Q: How does a nanobody grip a surface where small hydrophobic patches lie among charged side chains and exposed backbone? That is the problem posed by this site of helices and loops on polynucleotide kinase.

The target sequence is: MKKHKTIFCDIDGTIFKYRKFETYKTTDPEVTDMARERLIDWRNRGHMIILTTARPEDYRAHTIKELASNGIPYDRLIMGIERGPRYLINDMDPGKPGIRAFAFNLNRDEGMSKVIIKEED

The starting nanobody is: QVQLQESGGGSVQAGGSLTLSCAASGYTDNLVYSGWFRQAPGKENEGVAAIIISKGKITYADSVKGRFTISRDNAKDTVYLRMNSLKPEDTAIYYCASLAFSPDRGHVIPYWGQGTQVTVSS

The predicted pose of the binder on its target:
């Protein structure tokens, strides 16, 4: 049986094409290549999706509306994180070798077609 | 909750045509996306064609543009995938997928059909 994973995924520049913050409430986002499809597939495989964004917390209702109207599935939305680099820190399984922290750095707006989540037991 | 049922799969020779159907039932008032995915042996799931209902937009994978057509019959809550000029590399299990907004959950929920086999022989 394959282990279900937790996927942390950025919003602006990753799922939605980049827009200047001051235009969010007056423009409609465009979904990047394969982003929706990747997220649907990962949810179907049983993975948890946590969206993370530097958008401030008082934009939560607006952000939820954009995500829903553009068909973006997720389990949790964490807002108000810092705009700088994001670090994932995790232990390794002491009884079994293997990487438990992965990172993908995408070009802005390139989409998610090359992001592959390996299915391991 | 939404239930999806695919039909129309089968075997066909290269160059042939097939039309897949996906009937949605249950609480279908909040559908925001309907589309098709496929998975060939040893390959990742691939998005094939989709209707973003909330935006009135249709998208296709590059590998199927000009050969496949997605359409939706709103009155029947049914989505179709007409596949023309089929090639052996189109062989896969084809899955219908939908996203529905859940007011109780505050976000969209994905639903996935059981899949229908399409086999294209040379």
């Amino acid at each position: 049986m394959k282990k279900h994973k937790t996927i942390f995924c950025d919003i602006d520049g990753t799922i939605f094409k980049y827009r200047k913050f001051e235009t969010y409430k007056t423009t409609d986002p465009e979904v990047t290549d394969m982003a929706r499809e990747r997220l649907i597939d990962w949810r179907n495989r049983g993975h948890m999706i946590i969206l993370t964004t530097a958008r401030p917390e008082d934009y939560r209702a607006h952000t939820i509306k954009e995500l829903a109207s553009n068909g973006i599935p997720y389990d949790r939305l964490i807002m108000g994180i810092e705009r700088g680099p994001r670090y994932l820190i995790n232990d390794m399984d002491p009884g079994k070798p293997g990487i438990r922290a992965f990172a993908f750095n995408l070009n802005r707006d390139e989409g998610m077609s090359k992001v592959i989540i390996k299915e391991e037991d | 909750q939404v239930q999806l049922q695919e039909s129309g799969g089968g075997s066909v020779q290269a160059g042939g045509s097939l039309t897949l159907s996906c009937a949605a039932s249950g609480y279908t008032d909040n559908l925001v996306y309907s589309g098709w995915f496929r998975q060939a042996p040893g390959k990742e799931n691939e998005g094939v064609a989709a209707i973003i209902i909330s935006k009135g937009k249709i998208t296709y994978a590059d590998s199927v543009k000009g050969r496949f057509t997605i359409s939706r019959d709103n009155a029947k809550d049914t989505v179709y995938l007409r596949m023309n000029s089929l090639k052996p590399e189109d062989t896969a299990i084809y899955y219908c997928a939908s996203l529905a907004f859940s007011p109780d959950r505050g976000h969209v929920i994905p639903y996935w059909g059981q899949g229908t086999q399409v086999t294209v022989s040379s």

A: It has to cover the greasy patches while leaving polar groups either paired or in water. The structures here are computed, and each change in binding reflects a model's assessment of the interface rather than a measurement. Residues are numbered sequentially along each chain, without an antibody numbering scheme.

Q: With the starting nanobody as the baseline, what does G106Q in CDR3 do?

A: It is predicted to impair binding severely. The glycine only grazes target I64 and Y74, and with glutamine the model cannot place the nanobody reliably. The loop may need glycine's small size or backbone freedom, and G106 stays.

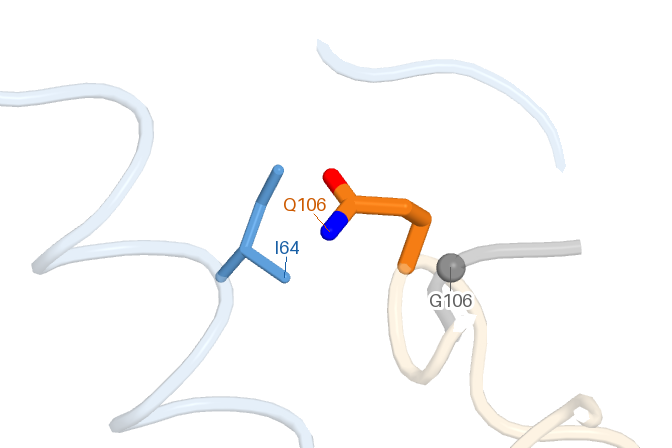
G106Q beside target I64, with the old side chain in gray, the new one in orange and target residues in blue. In every panel, a dashed line is a polar contact in that particular model; the text follows the consensus of the predictions, so the two can differ.

Q: What about Y33F in CDR1?

A: The modelled interaction gets weaker, so tyrosine stays. It rests against target R36 and I40, while the phenylalanine variant has no dependable binding arrangement. Only the hydroxyl is removed, which suggests that it matters, although it makes no hydrogen bond to the target in this baseline.

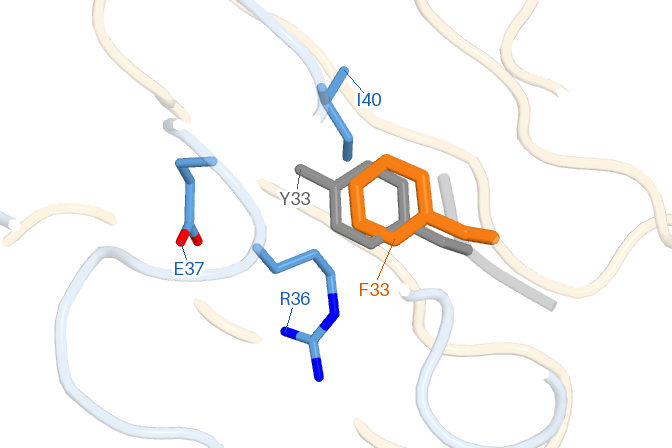
Y33F with target R36, E37 and I40.

Q: How does H107L in CDR3 fare?

A: This mutation is predicted to improve binding and becomes the baseline. Histidine lies against target Y74 and hydrogen bonds to its backbone. Leucine gives up that bond but touches both Y74 and D75, and the backbone of binder G106 now bonds to Y74. Binder I52 and F101 also gain contacts with target N70 and I64, respectively. A nonpolar side chain may let the loop settle better.

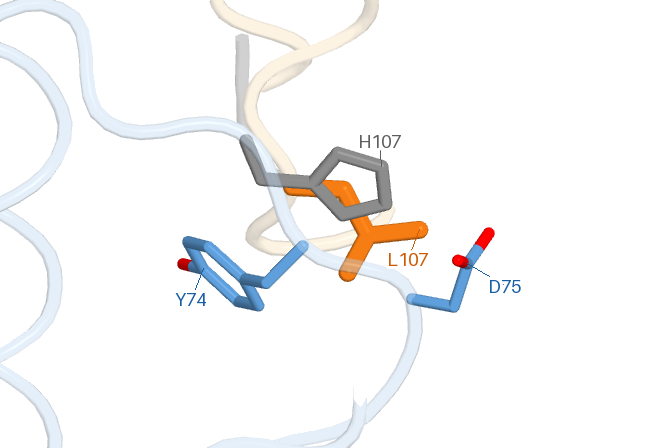
H107L with target Y74 and D75.

Q: And L107F at the same position?

A: Predicted binding becomes much weaker, and leucine is retained. Phenylalanine still meets target Y74 but loses D75, and the contacts just gained by binder I52, F101 and G106 disappear. The rigid, bulky ring probably shifts the loop.

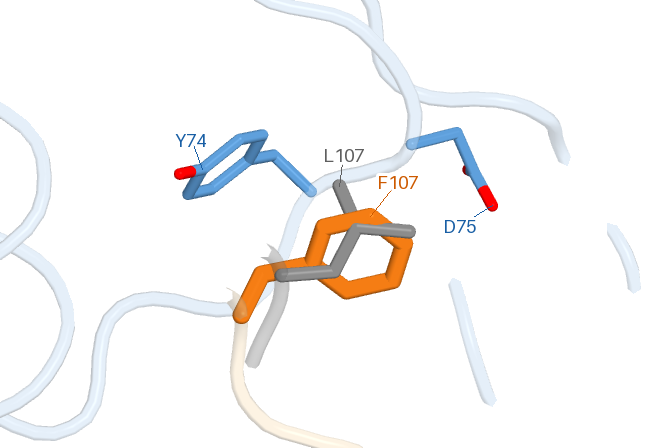
L107F with target Y74 and D75.

Q: The next step is V32A in CDR1. What happens?

A: The modelled interaction weakens sharply, so V32 stays. Valine sits against target A68, and trimming it to alanine leaves no convincing complex. Its methyl groups may fill space at the interface or support the shape of CDR1.

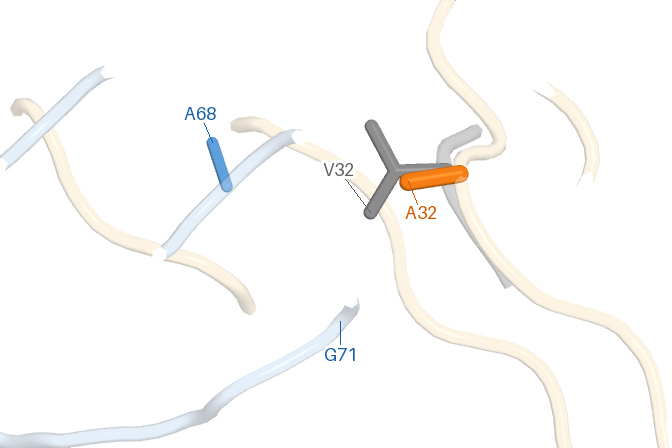
V32A with target A68 and G71.

Q: What does L107M do?

A: The modelled interaction gets stronger, making this the new baseline. Methionine keeps the contact with target Y74 and drops D75. Elsewhere, binder Y33 gains a hydrogen bond to target E37, binder L99 reaches target R36, and binder V108 meets target G71. Binder E44 also no longer sits near the like charge of target D41, though binder I52 and S54 lose some packing. Methionine's flexibility plausibly lets the whole interface adjust.

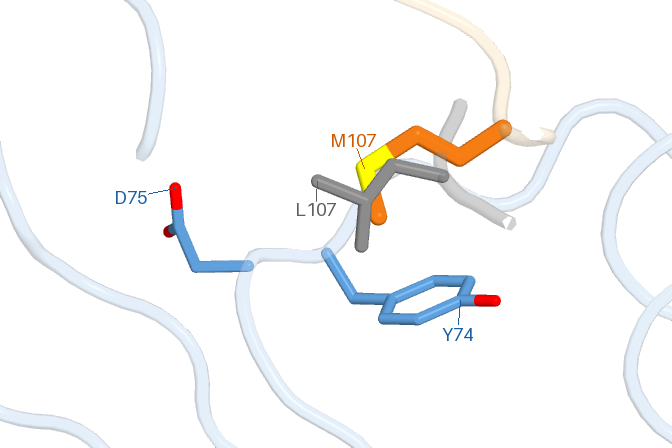
L107M with target Y74 and D75.

Q: How about A50V in CDR2?

A: A large loss of binding is predicted, and alanine remains. It only brushes target E37, and the valine variant cannot be positioned with confidence. A light contact need not mean spare room, since added bulk could crowd the nanobody's own neighboring side chains.

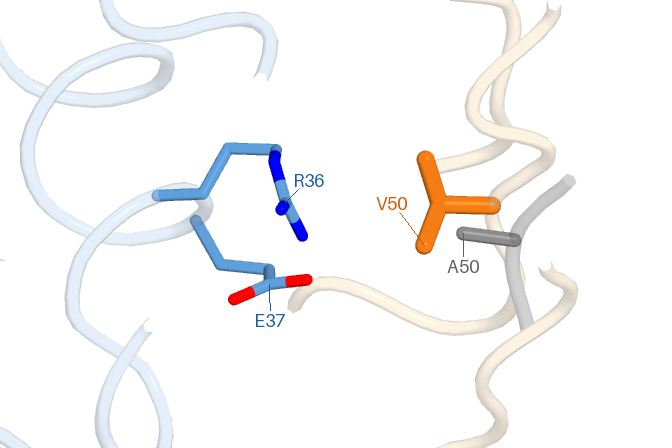
A50V with target R36 and E37.

Q: What comes of Y33L?

A: It is predicted to impair binding greatly, so the baseline is unchanged. Leucine keeps tyrosine's contact with target R36 but loses both the packing against I40 and the hydrogen bond to E37. Binder L99 also loses touch with target R36 and P73. Taken with Y33F, this suggests that the position uses both the ring's reach and its polar tip.

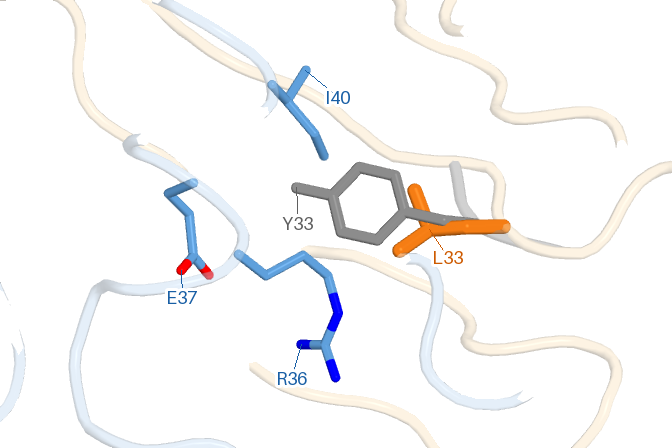
Y33L with target R36, E37 and I40.

Q: And L99F in CDR3?

A: Computed binding is far weaker, and L99 is kept. Leucine nestles among target R36, I40, G71 and P73, whereas phenylalanine yields no trustworthy arrangement. This space between helix and loop may be too tight for a ring.

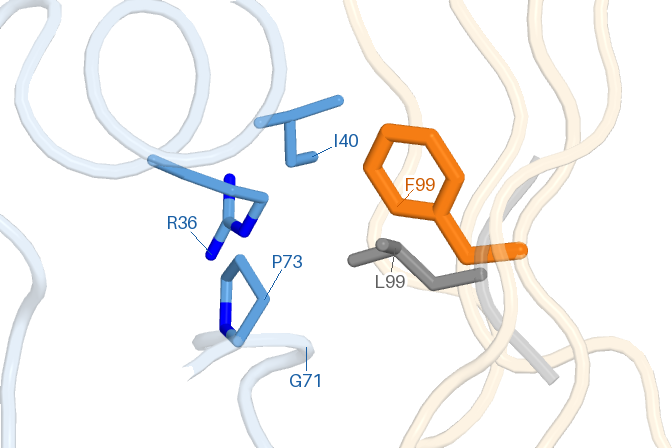
L99F with target R36, I40, G71 and P73.

Q: What does L99M do there?

A: The modelled interaction gets much weaker, so leucine stays. Methionine touches the same target residues, so the local contacts do not explain the result. Farther off, binder Y33 loses its bond to target E37, and binder E44 again approaches target D41. Leucine's branched shape may help set how the nanobody sits.

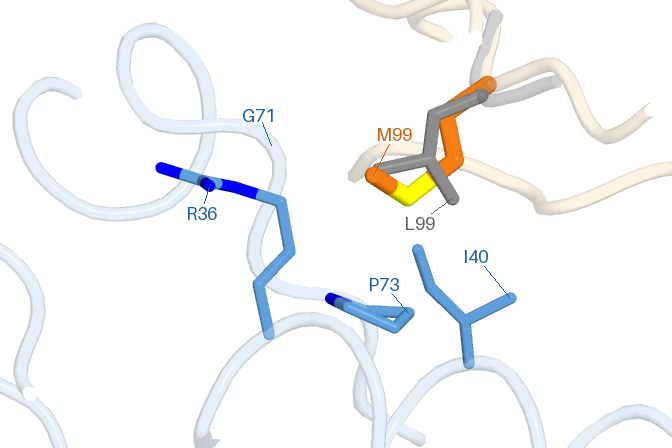
L99M with target R36, I40, G71 and P73.

Q: How does V108T in CDR3 turn out?

A: This step is predicted to impair binding heavily and is not carried forward. Valine covers target A68, G71, I72 and P73, while threonine retains only I72. The bond from binder Y33 to target E37 goes too. Because the side chains are similar in size, the likely problem is placing a hydroxyl against a nonpolar patch.

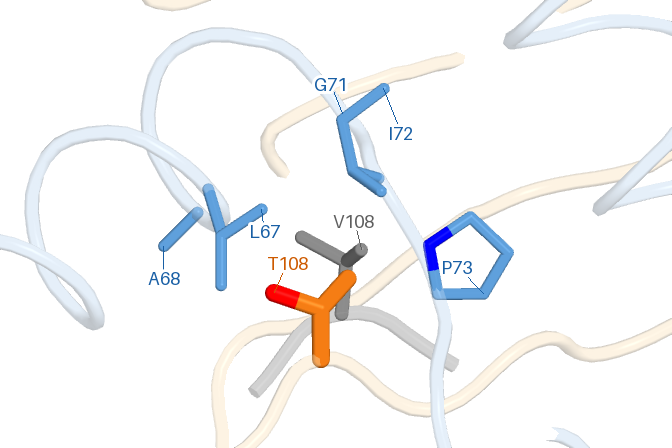
V108T with target L67, A68, G71, I72 and P73.

Q: What about P110D, farther along CDR3?

A: Predicted binding gets weaker, and proline stays. Aspartate trades packing against target R43 and P73 for a salt bridge with R43. Binder E44 gains another with target R38, and binder W112 hydrogen bonds to target N44, but binder L99 and V108 lose contacts. The new polar pairs apparently fail to repay the lost packing and proline's rigidity.

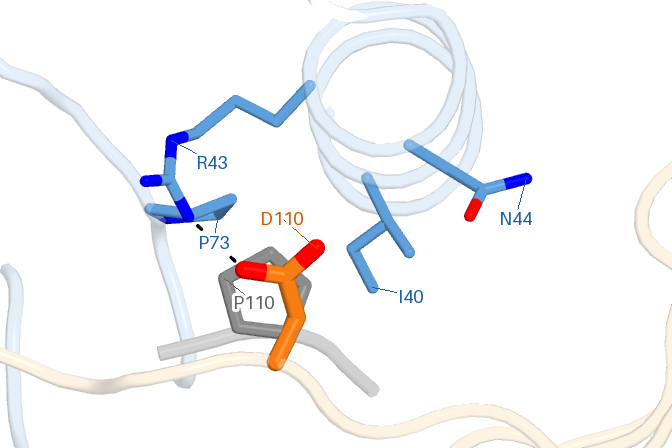
P110D with target I40, R43, N44 and P73.

Q: What is the effect of M107I?

A: The modelled interaction becomes far weaker, so methionine is retained. Isoleucine still contacts target Y74, but several changes that came with methionine reverse: binder Y33 loses its bond to target E37, binder L99 leaves target R36, and binder E44 nears target D41. Branching right next to the backbone may restrict the loop in a way that leucine and methionine do not.

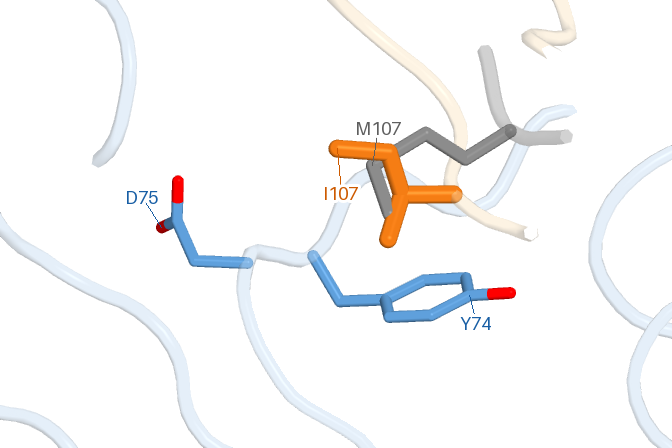
M107I with target Y74 and D75.

Q: And S54T in CDR2?

A: It is predicted to improve binding and joins the baseline. Like serine, threonine hydrogen bonds to the backbone of target S69. Binder Y33 adds packing against target E37, while binder L99 loses target R36. These contacts do not clearly explain the gain, though the extra methyl group might steady the hydroxyl's orientation.

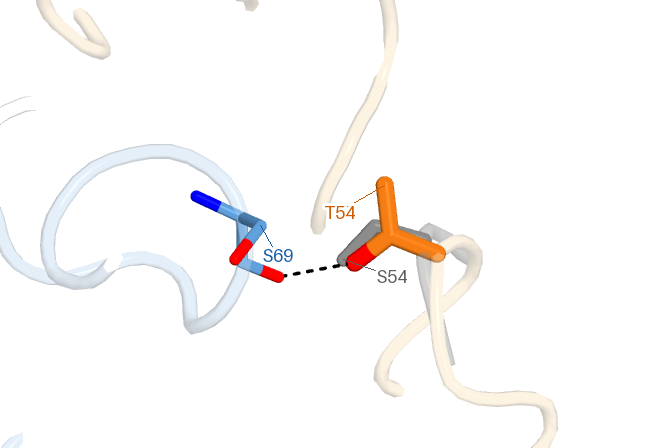
S54T with target S69.

Q: What happens with A50L?

A: Binding is predicted to suffer badly, and A50 stays. Alanine's glancing contact with target E37 gives way to a complex the model cannot settle on. As with valine, the simplest inference is that a larger side chain lacks room.

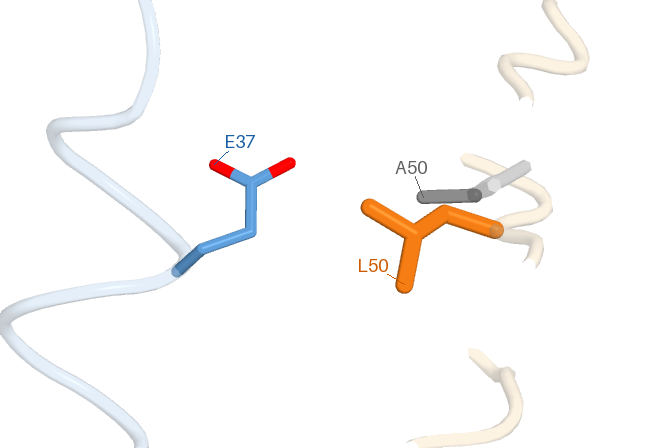
A50L with target E37.

Q: How does P110W fare?

A: The computed interaction weakens greatly, so proline is kept. It leans on target R43 in this baseline, while tryptophan gives no reliable placement. The large ring may clash, and, as with aspartate, the loop loses proline's backbone constraint.

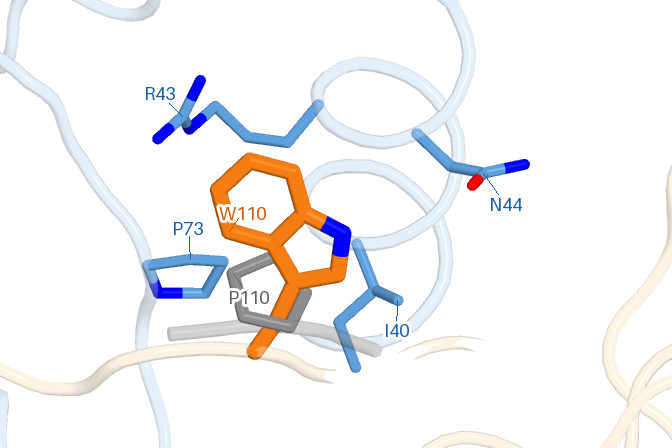
P110W with target I40, R43, N44 and P73.

Q: Which design is best overall?

A: The one carrying S54T and H107M, the latter reached by way of leucine. Its predicted binding is much stronger than the starting nanobody's, and its interface is modelled with confidence.

Its sequence is: QVQLQESGGGSVQAGGSLTLSCAASGYTDNLVYSGWFRQAPGKENEGVAAIIITKGKITYADSVKGRFTISRDNAKDTVYLRMNSLKPEDTAIYYCASLAFSPDRGMVIPYWGQGTQVTVSS

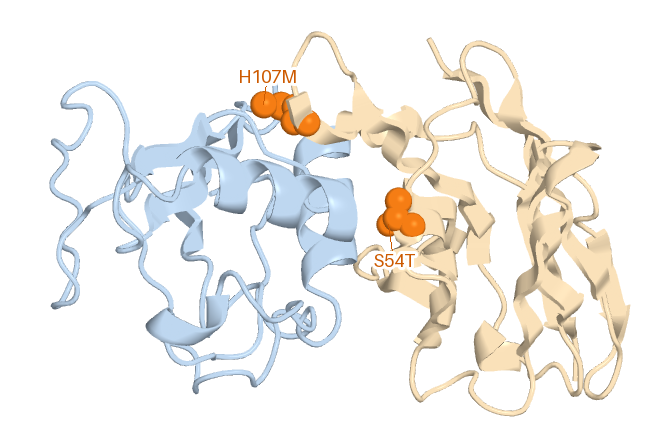
The whole final complex, with the target in pale blue, the binder in pale orange and the side chains changed by S54T and H107M as orange spheres.

Q: What does this target want from a binder?

A: The predictions favor closely fitted nonpolar side chains in CDR3. That means leucine at 99 against target I40, G71 and P73, valine at 108 on the target patch around A68 and I72, flexible methionine at 107 against target Y74, and proline at 110 beside target R43. They also favor well-placed hydroxyls, with binder Y33 bonding to target E37 and binder T54 to the backbone of target S69.

Binder framework residues F37 and W112 cover target I40, and binder K55 pairs with target D28, though no mutation tests these contacts.

On the binder, the predictions argue against enlarging A50 or G106, shortening V32, removing the hydroxyl of Y33 or making position 108 polar. They also disfavor phenylalanine at 99 or 107, methionine at 99, isoleucine at 107, and exchanging P110 for bulk or even for a salt bridge.